# Fitting an antibody to YolD-like protein

This site on YolD-like protein poses a mixed chemical problem. Glutamates and glutamines, which are costly to strip of water, lie alongside leucines, isoleucines and phenylalanines, which favor burial. An antibody Fv has to accommodate both kinds at once.

Target sequence: MSTAIPKPPKKKGASKKGPRPCMDEFEQQEAAELIQLAVQDNTELVFTVYRKYKEPDIIQGKIVKLEQQMGRIVVSEDPNTIHKIQFMDILKIETPS

Starting Fv: VH: QVQLQESGPGLVKPSETLSLTCTVSGFDISFSTLHWVRQAPGKGLEWLGVILPLGTTNYNTPFTSRLTISVDTSKNQFSLKLSSVTAADTAVYYCARMFSYTFSHWGQGTLVTVSS VL: EIVLTQSPDFQSVTPKEKVTITCRASQSVGSRLHWYQQKPDQSPKLLIKHASTLESGIPSRFSGSGSGTDFTLTINSLEAEDAATYYCQQSYSSPLTFGQGTKLEIK

In silico complex, binder last:
Amino acid sequence: MSTAIPKPPKKKGASKKGPRPCMDEFEQQEAAELIQLAVQDNTELVFTVYRKYKEPDIIQGKIVKLEQQMGRIVVSEDPNTIHKIQFMDILKIETPS
Amino acid sequence: QVQLQESGPGLVKPSETLSLTCTVSGFDISFSTLHWVRQAPGKGLEWLGVILPLGTTNYNTPFTSRLTISVDTSKNQFSLKLSSVTAADTAVYYCARMFSYTFSHWGQGTLVTVSS
Amino acid sequence: EIVLTQSPDFQSVTPKEKVTITCRASQSVGSRLHWYQQKPDQSPKLLIKHASTLESGIPSRFSGSGSGTDFTLTINSLEAEDAATYYCQQSYSSPLTFGQGTKLEIK
Repeated sequence: MSTAIPKPPKKKGASKKGPRPCMDEFEQQEAAELIQLAVQDNTELVFTVYRKYKEPDIIQGKIVKLEQQMGRIVVSEDPNTIHKIQFMDILKIETPS
Repeated sequence: QVQLQESGPGLVKPSETLSLTCTVSGFDISFSTLHWVRQAPGKGLEWLGVILPLGTTNYNTPFTSRLTISVDTSKNQFSLKLSSVTAADTAVYYCARMFSYTFSHWGQGTLVTVSS
Repeated sequence: EIVLTQSPDFQSVTPKEKVTITCRASQSVGSRLHWYQQKPDQSPKLLIKHASTLESGIPSRFSGSGSGTDFTLTINSLEAEDAATYYCQQSYSSPLTFGQGTKLEIK
């Protein structure tokens, strides 16, 4: 079972009955690549974020801080809207369309 | 600029634990995919394992019971511990950053000799 | 586990000649096959990524081709500094594996 090598993605965030959804090893690798590139290039990302008891939040913005000890990413949607996103709550990261 | 540097004891006694640290700079360690690779003298490269952003690890099959990879974000370091070593574990140990699914940046390597 | 078999194991070559090194995978790896150069007492250096993409800063005399199971690294006009050991590596599935290496020496 590979954690550094892409496999066909499993469905995620689809089940509210089973264990809490999270990124599998392939999705974590993809997320790491996107985060590193976005920080380097100061570009926006779209985060799909797990919320207990409701639909996931969709947050688009720039990473302004990586708070490593807290395991979270600080994302600015605009100057007045700052999100602190726990990495373990991220279901998907993608570039804006 | 991205830099990685291995450090640790060059000599380890059989049955003890090999412990190495990789100190990084020029990228954020918390959200990176970090690997250990080794090379026995005169031999090829052998992948040992990886630590992923959520702290998930994946180890090459022969090492699943002996290998621990961990990260200390406050020090910009990640570590390798390999327990119960034998002479077969004598090798140059490299830390490496995976980017674009390739090992684009490597440490300089550190030789660890397992000998009584 | 995907086994990567390189050919040849060793080759003594004359400068300015064309060198071809092959890597055969025991099962398809798509284009997730990469090439590294390693000189004595140095860490590996990425040359070619994703079968055919030249890494930044690598001389254009290096090229790669192939997909699936059969891959080739080509050095079009060998230079003295190209004496090294070359490894292919797959990133298609865990465990990540390397070929056994191809050592090039200058005649």

All structures and binding effects here come from computation, not measurement. Antibody residues are marked heavy or light and numbered sequentially along each chain. Each round alters the template, the best design so far.

## Round 1: asparagine in place of heavy Leu52

What does a polar side chain do at this CDR-H2 position?

Prediction: Little change is expected, so leucine stays. Leucine rests against target Glu25, whereas asparagine only grazes target Gln28 and Ala32. The pose shifts, and heavy Phe31 trades some packing partners for others, perhaps evening the balance.

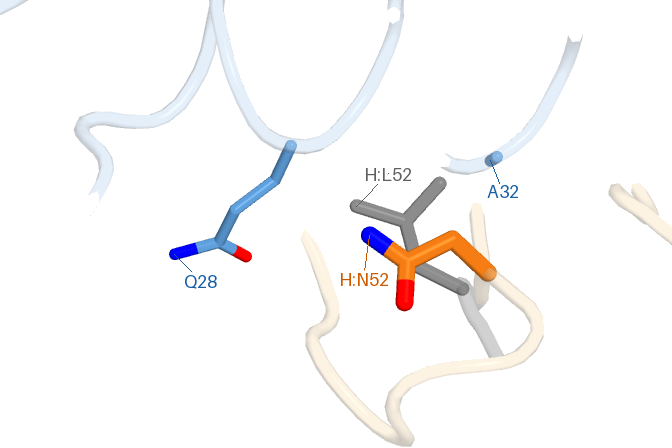
Asparagine (orange) in place of heavy Leu52 (gray, overlaid on the new pose), with target Gln28 and Ala32 (blue). These views use one predicted model apiece and draw its polar contacts as dashes; the text follows the consensus of the predictions, so the two can differ.

## Round 2: lysine in place of light Arg32

Does the kind of positive charge in CDR-L1 matter?

Prediction: The substitution is expected to be neutral, and the template is unchanged. Neither side chain holds a steady contact with the target in this pose.

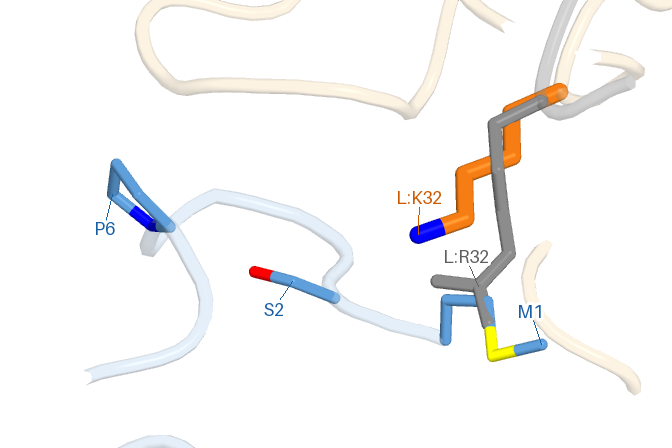
Lysine in place of light Arg32, with target Met1, Ser2 and Pro6.

## Round 3: histidine in place of heavy Ser30, tyrosine in place of light Arg32, threonine in place of light Ser94

How does this combination across CDR-H1, L1 and L3 fare?

Prediction: It is expected to hurt and is dropped. Heavy Ser30 hydrogen-bonds to target Gln68 in the template, while the two light residues contribute little contact. The variant cannot be placed reliably, leaving the cause unknown.

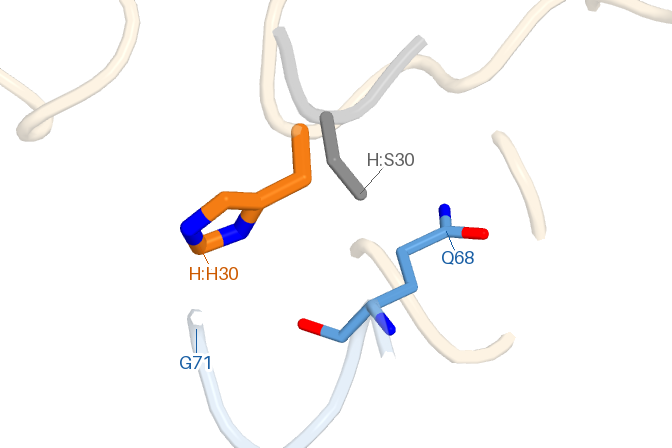
Histidine in place of heavy Ser30, with target Gln68 and Gly71.

## Round 4: glycine in place of heavy Ser100

What follows from removing this CDR-H3 side chain?

Prediction: Modelled binding is about the same, and serine remains. Both residues hydrogen-bond to target Glu33 through the backbone, which probably makes the side chain dispensable.

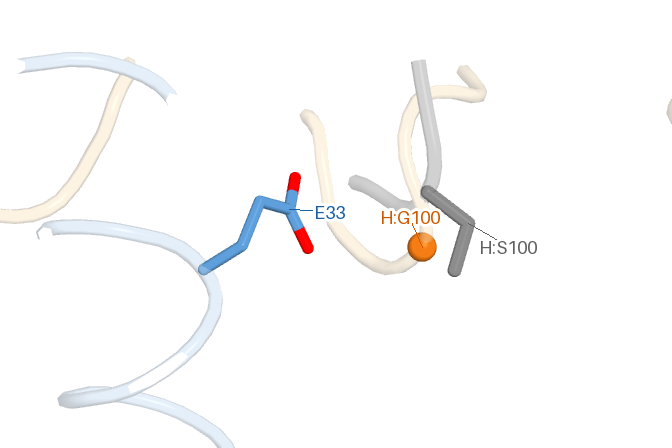
Glycine in place of heavy Ser100, with target Glu33.

## Round 5: asparagine in place of heavy Thr56

What comes of exchanging one small polar residue for another in CDR-H2?

Prediction: This is expected to help greatly, and the variant becomes the template. Threonine lies against target Glu25, yet asparagine has no steady partner. The pose shifts: heavy Phe27 meets target Gln36, heavy Phe31 makes a backbone hydrogen bond to target Gln68, and heavy His35 hydrogen-bonds to target Gln29. Heavy Pro53 leaves target Ala32. The benefit therefore seems indirect, arising from how the antibody sits.

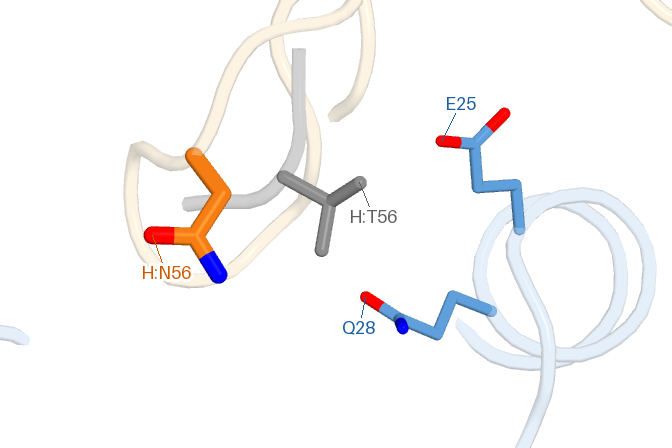
Asparagine in place of heavy Thr56, with target Glu25 and Gln28.

## Round 6: alanine in place of heavy Asp28, leucine in place of heavy Phe31, aspartate in place of heavy Ser104

How do two smaller CDR-H1 residues and an acidic CDR-H3 residue perform?

Prediction: Together they are expected to hurt badly, so none is kept. Heavy Phe31 nestles among target Leu66 to Gln68, Gly71 to Ile73, and Phe87. In a shifted pose, leucine retains target Leu66 and Phe87 but turns toward the helix bearing Ala32, Ile35 and Gln36. The other two positions make little or no contact before or after, making the lost ring a suspect, though this round cannot isolate it.

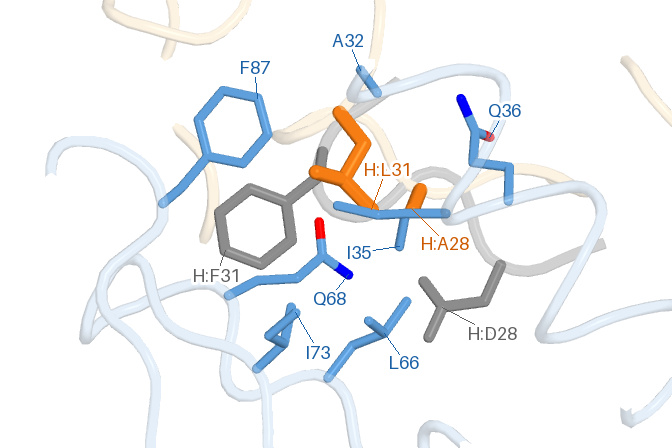
Leucine and alanine in place of heavy Phe31 and Asp28, with target residues including Ile35, Gln36, Leu66 and Phe87.

## Round 7: phenylalanine in place of heavy Ser30

What does another aromatic ring do in CDR-H1?

Prediction: The ring is expected to hurt, and the template stands. Serine touches target Leu66; phenylalanine reaches target Gln68, Gly71 and Phe87, with a backbone hydrogen bond to Gln68. However, the pose moves, heavy Phe31 loses its own bond to that glutamine, and heavy Phe27 leaves target Gln36. These losses may outweigh the new packing.

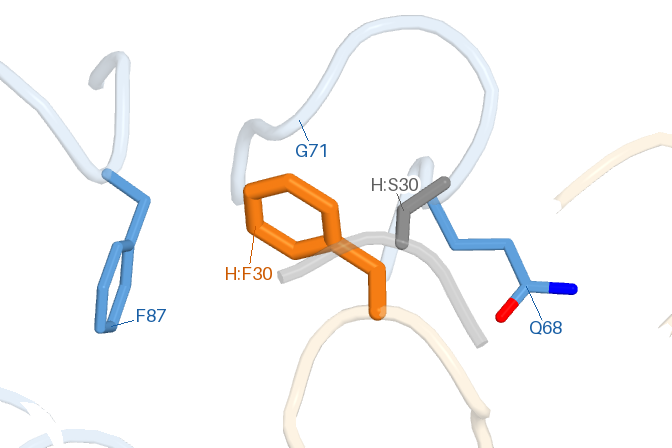
Phenylalanine in place of heavy Ser30, overlaid in the new pose, with target Gln68, Gly71 and Phe87.

## Round 8: lysine in place of heavy Thr33, isoleucine in place of heavy Met98, methionine in place of light Ser94

What happens when CDR-H1, H3 and L3 change together?

Prediction: Expected to hurt severely, the set is discarded. Heavy Thr33 sits against target Gln29, while the other two original residues only brush the target. A long, charged lysine might fit poorly there, but no dependable pose emerges to check this.

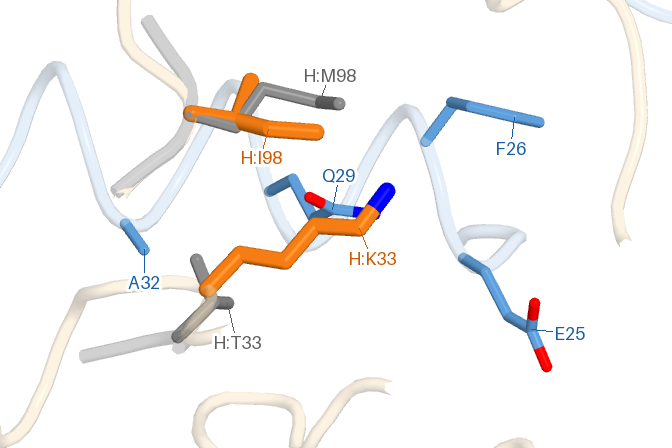
Lysine and isoleucine in place of heavy Thr33 and Met98, overlaid on the template pose, with target Glu25, Phe26, Gln29 and Ala32.

## Round 9: leucine in place of heavy Phe31

How does this CDR-H1 substitution behave alone?

Prediction: It is expected to hurt greatly, so phenylalanine stays. Leucine keeps the packing and backbone hydrogen bond with target Gln68 but loses the ring's other partners, including target Leu66, Ile73 and Phe87. Hydrophobicity alone appears insufficient; a broad, flat ring probably covers this patch better.

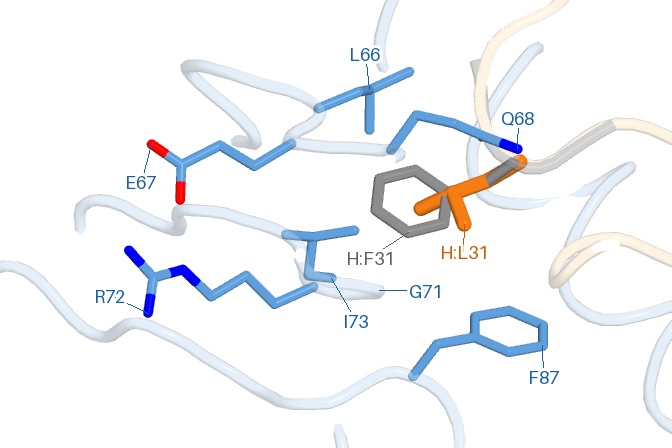
Leucine in place of heavy Phe31, with target residues including Leu66, Gln68, Ile73 and Phe87.

## Round 10: asparagine in place of heavy Val50, threonine in place of heavy Leu52, leucine in place of light His50

Does a more polar CDR-H2 pair well with a greasier CDR-L2?

Prediction: The combination is expected to hurt considerably and is set aside. Heavy position 52 gives up target Glu25, light position 50 loses target Ile5, and heavy position 50 loses a faint contact with target Gln29. The pose also shifts, and no single substitution can be blamed.

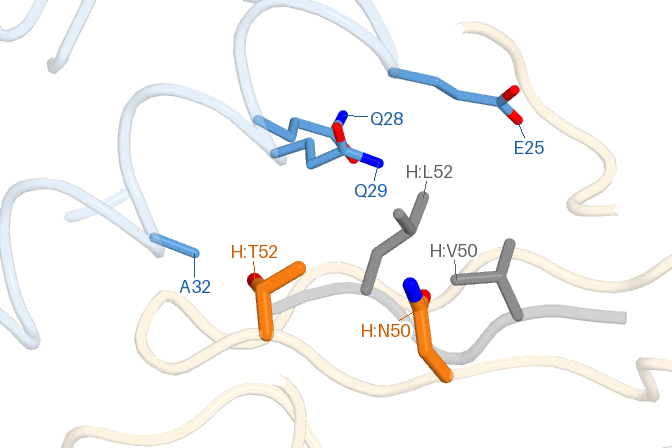
Threonine and asparagine in place of heavy Leu52 and Val50, with target Glu25, Gln28, Gln29 and Ala32.

## Round 11: phenylalanine in place of both heavy Ser30 and heavy Leu52, arginine in place of light Ser94

What do two heavy-chain rings and a positive charge in CDR-L3 bring?

Prediction: They are expected to help, and all three enter the template. Where serine only skims the surface, light Arg94 forms a salt bridge with target Glu25 and leans on target Phe26. Heavy Phe52 keeps leucine's contact with that glutamate. In the shifted pose, heavy Phe30 meets target Gln68, Gly71 and Phe87, as in round 7. Since that substitution is unfavorable alone, its companions seem to matter. The charge pairing is a plausible reason, but it is not tested separately.

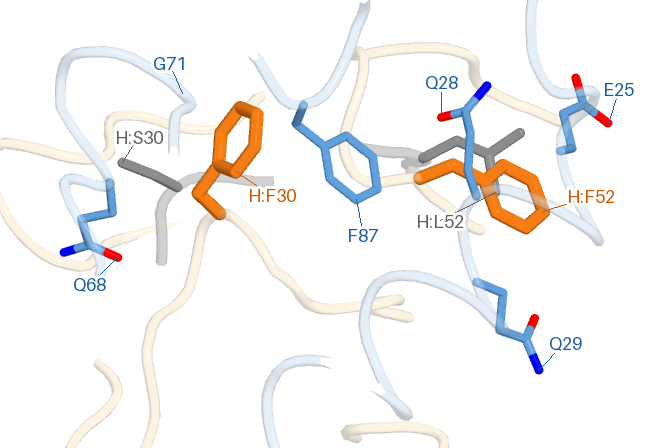
Phenylalanines in place of heavy Ser30 and Leu52, overlaid in the new pose, with target residues including Glu25, Gln68 and Phe87.

## Round 12: glutamine in place of heavy Arg97

What is the effect of removing this CDR-H3 charge?

Prediction: It is expected neither to help nor to hurt, and arginine is retained. Glutamine turns a glancing contact with target Gln36 into a hydrogen bond. Meanwhile, heavy Thr33 leaves target Gln29, and light Arg32 and His50 leave target Ile5, possibly cancelling the gain.

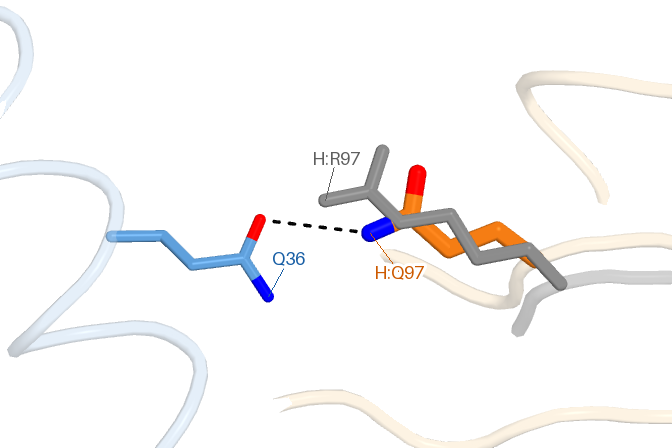
Glutamine in place of heavy Arg97, with target Gln36.

## Round 13: tyrosine in place of heavy Phe52, phenylalanine in place of heavy Pro53, glycine in place of heavy Asn56

How does CDR-H2 respond to three substitutions?

Prediction: These are expected to hurt sharply and go no further. In the template, heavy Phe52 and Asn56 touch target Glu25, the asparagine now hydrogen-bonds to target Gln28, and heavy Pro53 contacts target Gln28 and Phe87. Losing proline and gaining glycine could loosen the loop, but the variant's placement is too uncertain to say.

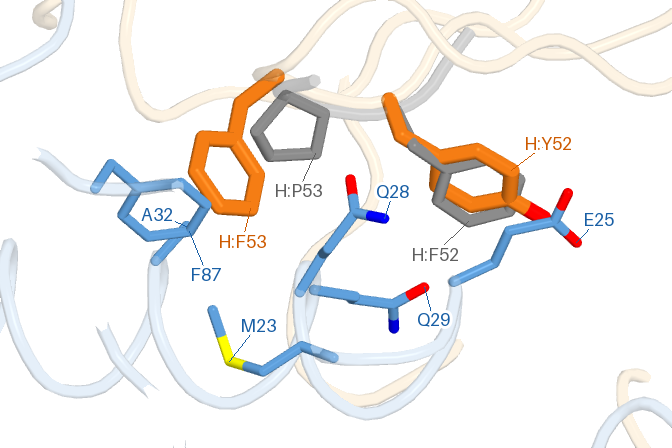
Phenylalanine and tyrosine in place of heavy Pro53 and Phe52, overlaid on the template pose, with target residues including Glu25, Gln28 and Phe87.

## Round 14: proline in place of heavy Asp28, valine in place of heavy Thr33, arginine in place of heavy Phe52

What if CDR-H1 becomes less polar while CDR-H2 gains a charge?

Prediction: The trio is expected to hurt a great deal and is not adopted. Each position keeps its partners, and arginine adds a salt bridge to target Glu25. Despite other gains, heavy Pro53 loses its packing and heavy Leu54 its backbone hydrogen bond with target Gln28, while heavy Phe31 leaves target Ile35. Those contacts may matter more than the added bridge.

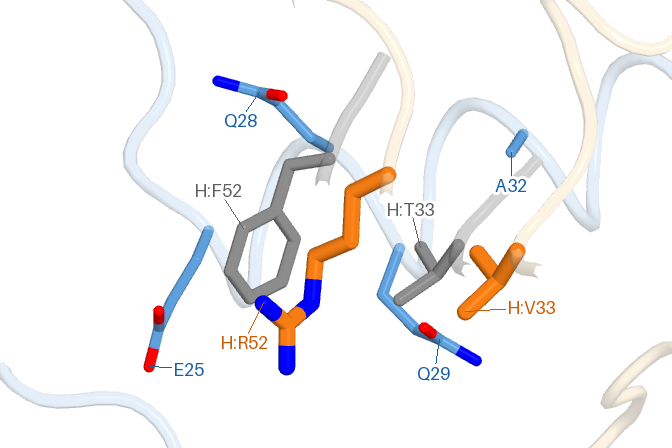
Arginine and valine in place of heavy Phe52 and Thr33, with target Glu25, Gln28, Gln29 and Ala32.

## Round 15: isoleucine in place of heavy Asp28, leucine in place of heavy Ile29, alanine in place of heavy Tyr101

How do aliphatic replacements in CDR-H1 and H3 fare?

Prediction: The template stays, as these are expected to hurt. Heavy Ile28 adds a backbone hydrogen bond to target Gln36, and heavy Leu29 preserves one to target Gln68. Alanine, however, loses tyrosine's packing against target Ile5, Pro8 and Phe26 and its hydrogen bond to target Glu30. That is a likely cost, though not an isolated one.

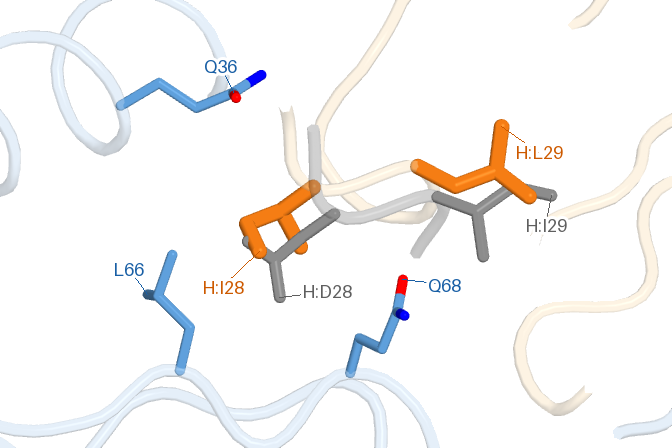
Isoleucine and leucine in place of heavy Asp28 and Ile29, with target Gln36, Leu66 and Gln68.

## Round 16: asparagine in place of heavy Pro53

What does an amide do at this CDR-H2 position?

Prediction: It is expected to hurt markedly, so proline remains. The contacts do not explain why: both residues touch target Gln28 and Phe87, and heavy Asn56 even gains a hydrogen bond to target Glu25. Proline's rigidity may hold the loop in a useful shape.

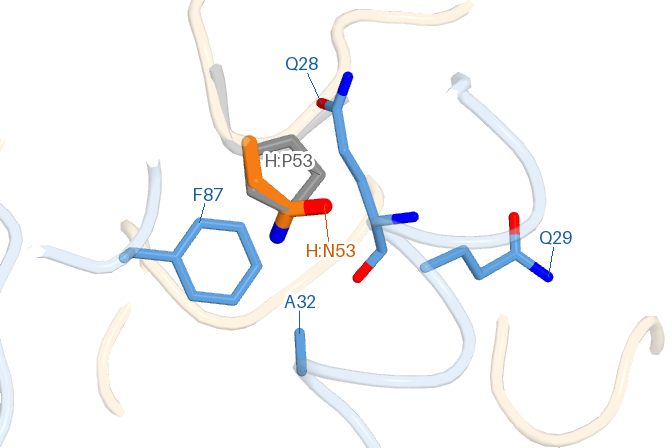
Asparagine in place of heavy Pro53, with target Gln28, Gln29, Ala32 and Phe87.

## What the target asks of a binder

The best design carries heavy Phe30, Phe52 and Asn56 and light Arg94, from rounds 5 and 11. It is predicted to bind far better than the starting Fv, with a confidently modelled interface.

Final Fv: VH: QVQLQESGPGLVKPSETLSLTCTVSGFDIFFSTLHWVRQAPGKGLEWLGVIFPLGNTNYNTPFTSRLTISVDTSKNQFSLKLSSVTAADTAVYYCARMFSYTFSHWGQGTLVTVSS VL: EIVLTQSPDFQSVTPKEKVTITCRASQSVGSRLHWYQQKPDQSPKLLIKHASTLESGIPSRFSGSGSGTDFTLTINSLEAEDAATYYCQQSYSRPLTFGQGTKLEIK

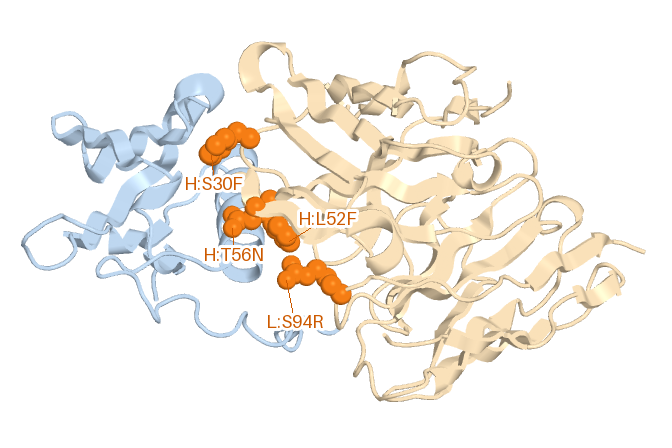
The final complex, with the target pale blue, the antibody pale orange and the substituted side chains as orange spheres.

The predictions favor an aromatic ring at heavy position 31, against target Ile35, Leu66, Ile73 and Phe87, proline at heavy 53 beside target Gln28 and Phe87, and asparagine over threonine at heavy 56. Single substitutions support each of these. Phenylalanines at heavy 30 and 52 and arginine at light 94, which pairs with target Glu25, are favored only as a group. The case for heavy Tyr101, which offers both a ring and a hydrogen bond, also rests on a combined round. Backbone hydrogen bonds to target Gln28, Glu33, Gln36 and Gln68 serve much of the site's polar side.

The predictions disfavor leucine at heavy 31, asparagine at heavy 53, and phenylalanine at heavy 30 without its companions. They also caution against adding a ring or salt bridge at the expense of neighboring contacts.